# Editing a nanobody against a DUF3081 family protein

The binder covered a helical stretch near the target's N terminus, an adjoining patch of loop and strand, and part of the C-terminal tail. The target was a DUF3081 family protein from Catenovulum, possibly a single domain of it, and the binder was a 124-residue nanobody. All structures and effects on binding reported here were computed, and none was measured.

Target sequence: MKNTLDSKYIYRIFSFIVEKGEKTPEGHVLNGLTAVEYQDGYIIEISDHKVTLTLGFHQSYQLDYKNQLELDDFMMKIEQISRDFKSTK

Starting nanobody: EVQLVESGGGLVRAGGSLRLSCAASLRFSFDDDIAVGWFRQDPGKEREFVAAIRWVGGSTSYPDSVKGRFTISKDNARNAVYLQMNNLKPEDTAVYYCAVAEFYSRRAEDYDYWGQGTQVTVSS

Residues are numbered sequentially along each chain, without an antibody numbering scheme. Every edit was made in the binder, and each trial was compared with the current lead, initially the starting design.

## CDR3 along the helix and adjoining loop

In trial 1, the CDR3 edits R107->Y and Y111->F were predicted to impair binding severely. R107 had hydrogen bonded to the side chain and backbone of target S7 and rested against S7 and Y11, whereas Y111 had no stable contact. The variant could not be placed reliably. Losing arginine's long, flexible hydrogen-bond donor was the likelier cause, though neither edit was tested alone.

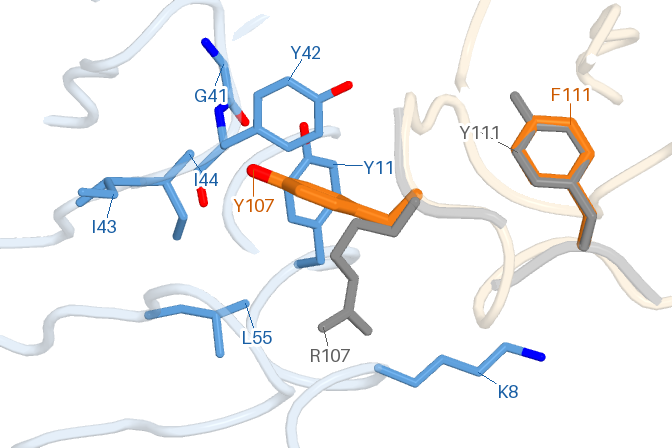
R107->Y and Y111->F overlaid on the earlier pose near target K8, Y11 and Y42, with old side chains gray, new ones orange and target residues blue. These views use one predicted model apiece and draw its polar contacts as dashes; the text counts only contacts that most of the models share.

Trial 2 combined E102->D, Y104->L and R106->T in CDR3 and ranked far lower. E102 had formed a salt bridge with target R12, Y104 a backbone hydrogen bond with S15, and R106 a salt bridge and hydrogen bond with D40. No dependable pose emerged. Aspartate may have been too short to reach R12, but the other edits could also have contributed.

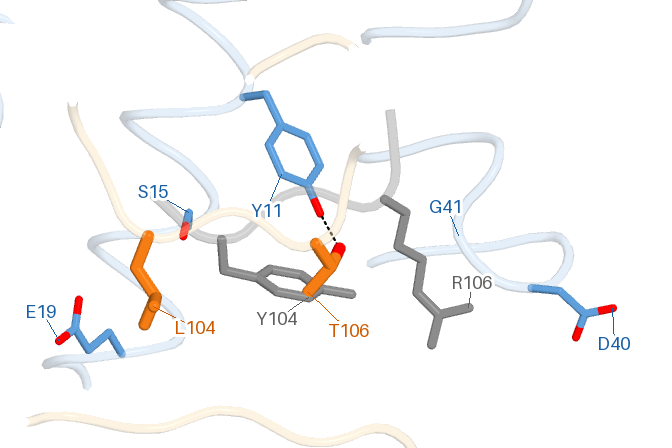
R106->T and Y104->L with target Y11, S15, E19, D40 and G41.

Trial 3, with R54->N in CDR2 and R106->I and E109->M in CDR3, was predicted to improve binding and became the current lead. I106 gave up arginine's bonds to target D40 and lay against G41 and Y42. M109 touched target Q59, as glutamate had, while N54 lost arginine's contact with E19. Nonpolar side chains may have suited the loop and strand patch better than charged ones, which are costly to strip of water.

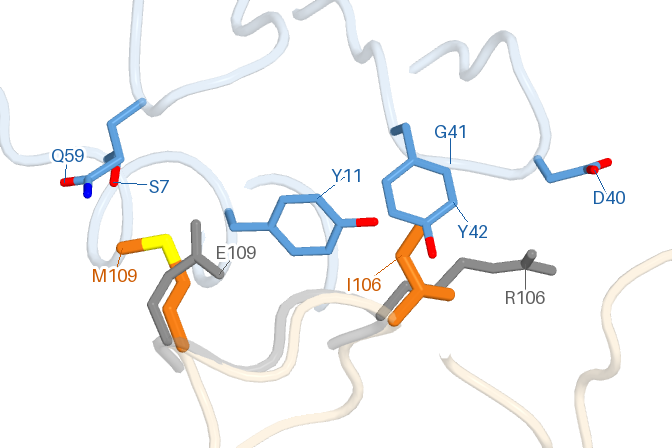
R106->I and E109->M with target D40, G41, Y42 and Q59.

In trial 4, F30->M in CDR1 and S105->T in CDR3 ranked higher, and both were carried forward. Position 30 had no consistent target contact before or after. T105 stayed against target Y11, and binder Y104 gained a contact with E19. Threonine's extra methyl group may have fitted the tyrosine ring better or steadied the loop, but an indirect effect of M30 remained possible.

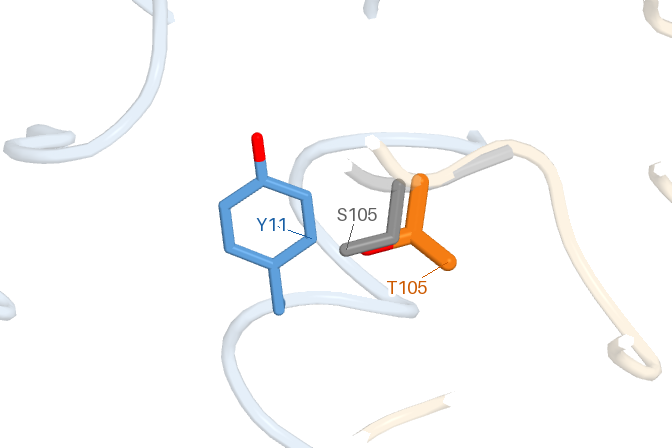
S105->T beside target Y11.

Trial 5 restored the starting arginines with N54->R and I106->R and was predicted to be strongly deleterious. N54, which in the current lead hydrogen bonded to target E19, gave way to a salt bridge there. R106 regained D40 but lost isoleucine's contacts with G41 and Y42. Binder D110 came to touch target K8, and Y104 left E19. The added salt bridges apparently did not make up for the lost packing.

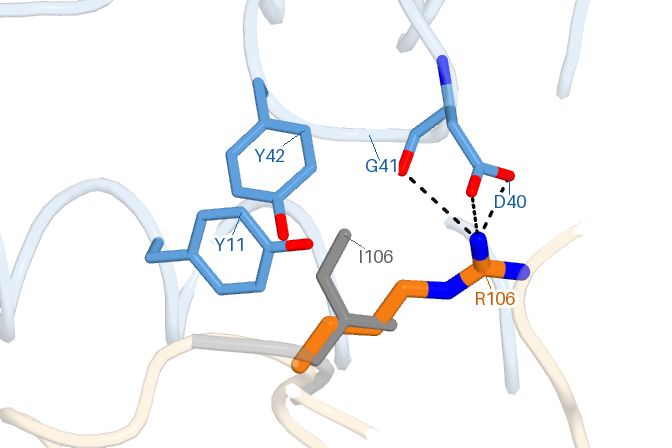
I106->R with target Y11, D40, G41 and Y42.

## CDR3 at the start of the helix

Y104->F and R107->K, in trial 6, ranked much lower. Y104 had engaged target S15 and E19, and R107 had engaged S7 and Y11. Although both edits were conservative, the resulting pose was uncertain. Phenylalanine lacks tyrosine's hydroxyl, and lysine keeps the positive charge without arginine's flat guanidinium group, so either loss could have mattered.

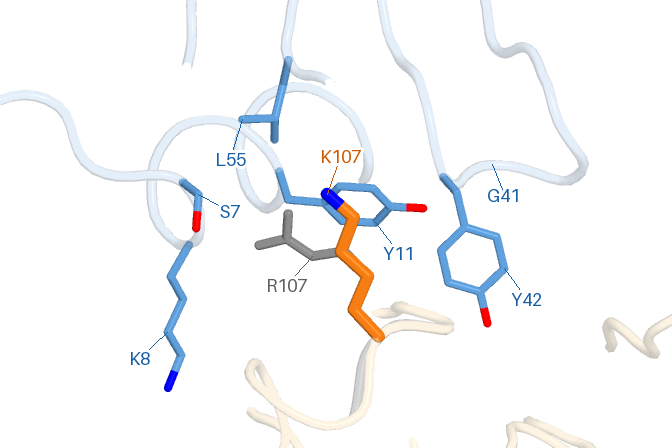
R107->K overlaid on the earlier pose near target S7, K8 and Y11.

Trial 7 paired E102->L with D112->G and was predicted to be very harmful. These CDR3 acids had formed salt bridges with target R12 and K8, respectively, and without them no reliable complex was modelled. This suggested that the basic side of the helix needed a negative partner, although glycine could also have loosened the loop.

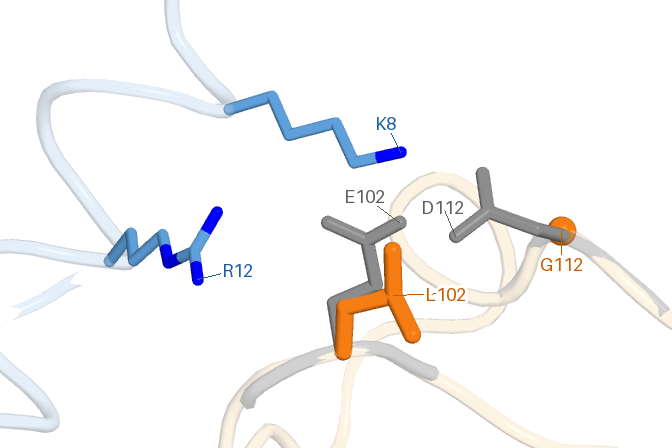
E102->L and D112->G overlaid on the earlier pose with target K8 and R12.

For trial 8, D32->Y in CDR1 with T105->F and R107->D in CDR3, the prediction was greatly impaired binding. In the current lead, D32 formed a salt bridge with target K89, T105 touched Y11, and R107 bonded to S7. The variant found no well-defined position. Aspartate could not replace arginine as a hydrogen-bond donor, and phenylalanine may have crowded Y11.

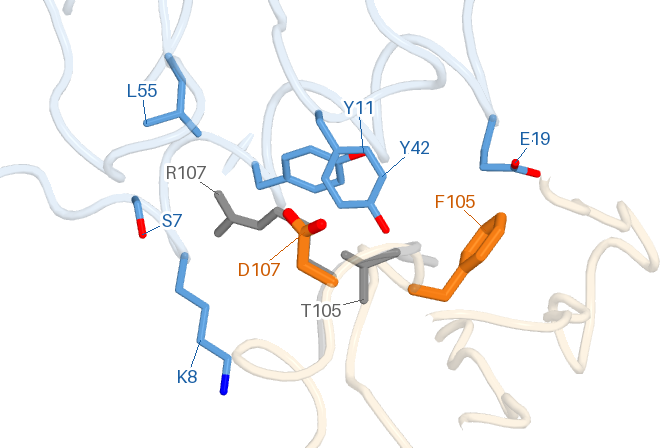
R107->D and T105->F overlaid on the earlier pose near target S7, K8 and Y11.

Trial 9 made the edits T105->L and R107->N and ranked far below the current lead. Both original residues had lain against target Y11, and the placement of the variant was unreliable. Asparagine can donate hydrogen bonds but may have been too short to reach S7, while leucine added bulk at position 105.

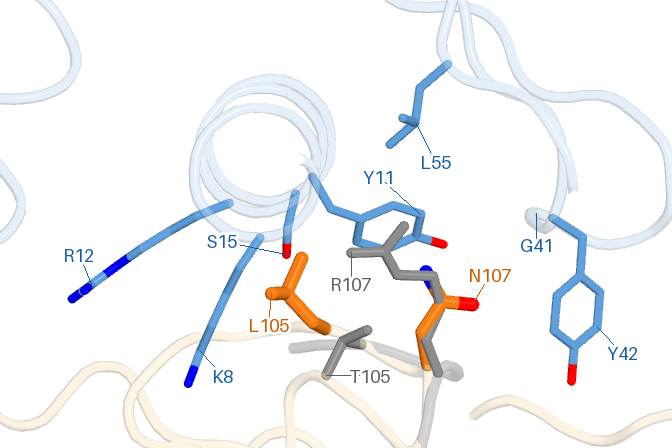
R107->N and T105->L overlaid on the earlier pose near target K8, Y11 and R12.

## The middle of CDR3

In trial 10, F103->Y and I106->L were predicted to impair binding markedly. F103 had nestled among target K8, Y11 and R12, and I106 had covered G41 and Y42. No trustworthy pose was obtained. An added hydroxyl may have fitted poorly against the helix, or leucine's different branching may have matched the neighboring patch less well.

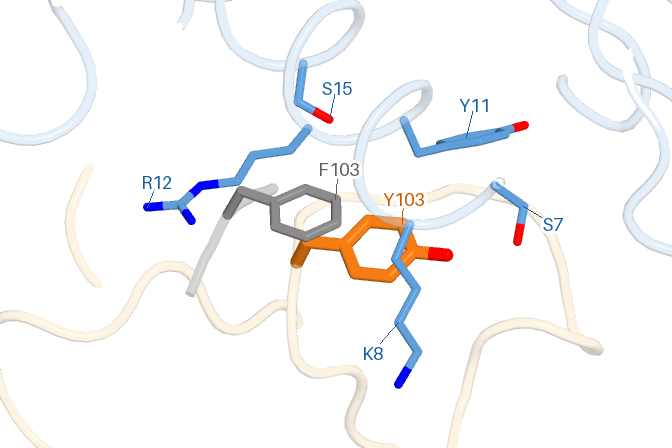
F103->Y with target S7, K8, Y11, R12 and S15.

Trial 11 combined F103->Y with I106->R and ranked much lower. The binder again lacked a dependable placement, so the fate of the contacts with the helix and Y42 was unclear. I106->R had also featured in the lower-ranked trial 5, and F103->Y could not be singled out.

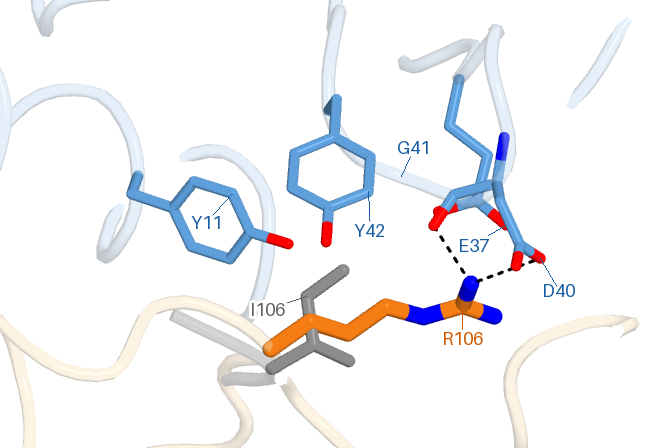
I106->R with target Y11, E37, D40, G41 and Y42.

N54->R, F103->Y and Y104->F together, in trial 12, were predicted to be highly deleterious. R54 formed a salt bridge with target E19. Y103 stayed against Y11 and R12 and hydrogen bonded to the K8 backbone. F104 kept the backbone bond to S15 but lost E19, and binder D112 lost its salt bridge with K8. The new polar contacts apparently failed to offset these losses.

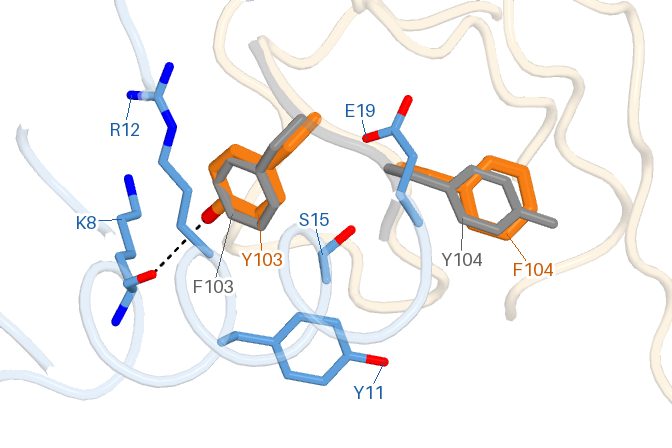
F103->Y and Y104->F with target K8, Y11, R12, S15 and E19.

Trial 13, comprising D32->A, I106->A and R107->K, also ranked far lower. The alanines removed the acid that paired with target K89 and most of the side chain covering G41 and Y42, while lysine altered the group facing S7. With the pose unresolved, these effects could not be separated.

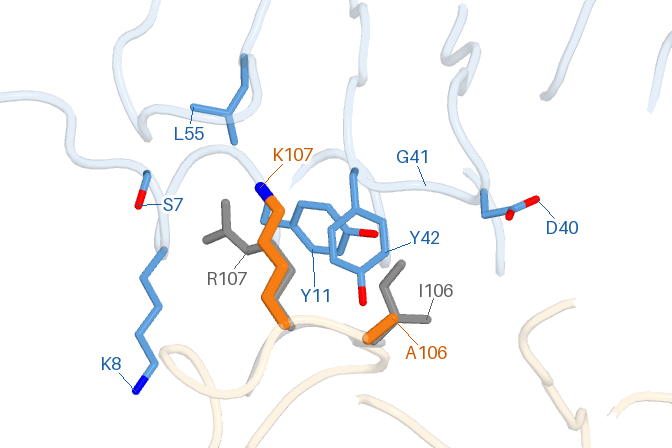
R107->K and I106->A overlaid on the earlier pose near target S7, Y11, G41 and Y42.

## The C-terminal tail and the far end of the helix

In trial 14, the CDR1 edits S29->D and D32->N were predicted to be neutral and were not retained. S29 had only grazed target K89, and D29 made no lasting contact. N32 exchanged the salt bridge with K89 for contact with K86. That bridge seemed dispensable, perhaps because a terminal lysine is mobile and exposed to water.

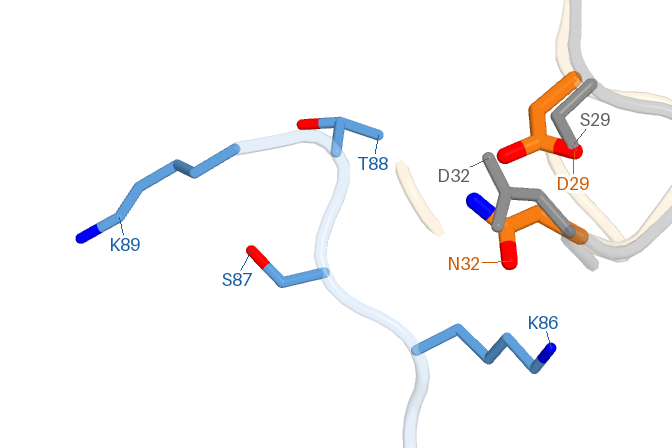
D32->N and S29->D with target K86, S87, T88 and K89.

Trial 15 introduced Y104->H and M109->L in CDR3, ranked higher and became the current lead. H104 preserved the backbone hydrogen bond to target S15 and the contact with E19, and L109 remained against Q59. Binder N54 lost its hydrogen bond to E19. A smaller polar ring may have suited the glutamate, but the contacts did not explain the gain.

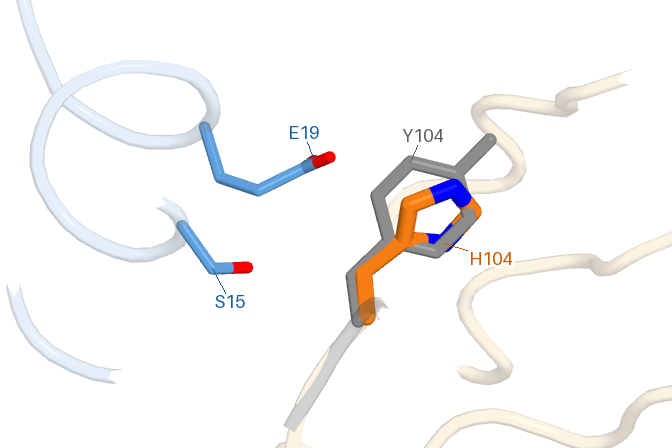
Y104->H with target S15 and E19.

D33->Q in CDR1 and E102->Q in CDR3, in trial 16, were predicted to be very harmful. D33 had formed a salt bridge with target K20 and touched K86, while E102 had bridged to R12 and hydrogen bonded to S87. Q33 only brushed F85 and S87, and Q102 only brushed R12. The binder shifted, and its S59 and H104 both lost target E19. Negative charge at one or both positions probably held the pose.

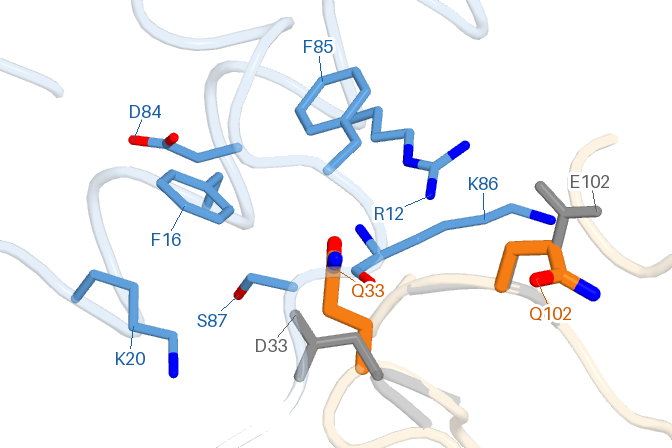
D33->Q and E102->Q with target R12, K20, F85, K86 and S87.

Trial 17, with D31->Y in CDR1 and S59->K in CDR2, ranked far lower. D31 had made only marginal contact with target K86, whereas binder S59 had hydrogen bonded to E19. The variant had no reliable pose. Lysine's charge complemented E19, but its length may have been hard to accommodate, and a contribution from Y31 could not be excluded.

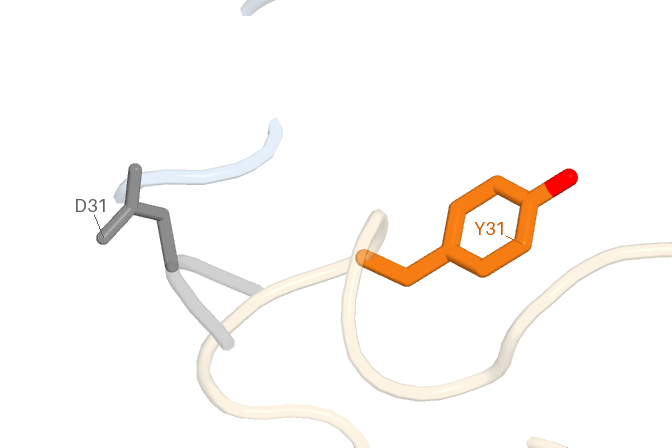
D31->Y overlaid on the earlier pose, with no target residue close enough to be drawn.

## The complete interface

The best design came from trial 15 and carried F30->M, R54->N, Y104->H, S105->T, R106->I and E109->L. It ranked far higher than the start, and its interface was predicted with confidence.

Final nanobody: EVQLVESGGGLVRAGGSLRLSCAASLRFSMDDDIAVGWFRQDPGKEREFVAAINWVGGSTSYPDSVKGRFTISKDNARNAVYLQMNNLKPEDTAVYYCAVAEFHTIRALDYDYWGQGTQVTVSS

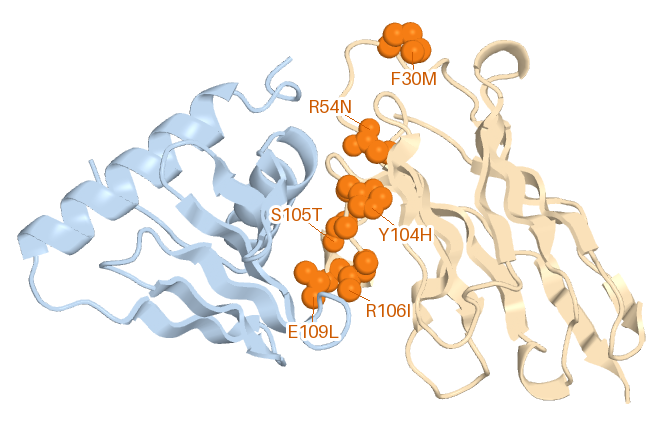
The final complex, with the target pale blue, the binder pale orange and side chains that differ from the start as orange spheres.

Because edits always came in groups, the preferences at single positions are inferences. The predictions favored a CDR3 laid along the helix, with F103 among target K8, Y11 and R12, a small T105 against Y11, and R107 hydrogen bonded to S7. Every variant that replaced F103 or R107 ranked far lower, even when the replacement was conservative. Acidic side chains were favored opposite the helix's basic residues, with binder D112 facing K8, E102 facing R12 and D33 facing K20.

Near target S15 and E19, the predictions favored a polar ring at binder position 104 and a small hydrogen-bonding residue at 59. At the loop and strand patch, they favored nonpolar side chains, with I106 against target G41 and Y42 and L109 against Q59. The changes to avoid, on these predictions, were neutralizing the helix-facing acids, enlarging T105, and placing long basic residues at 54, 59 or 106 to pair with target E19 or D40.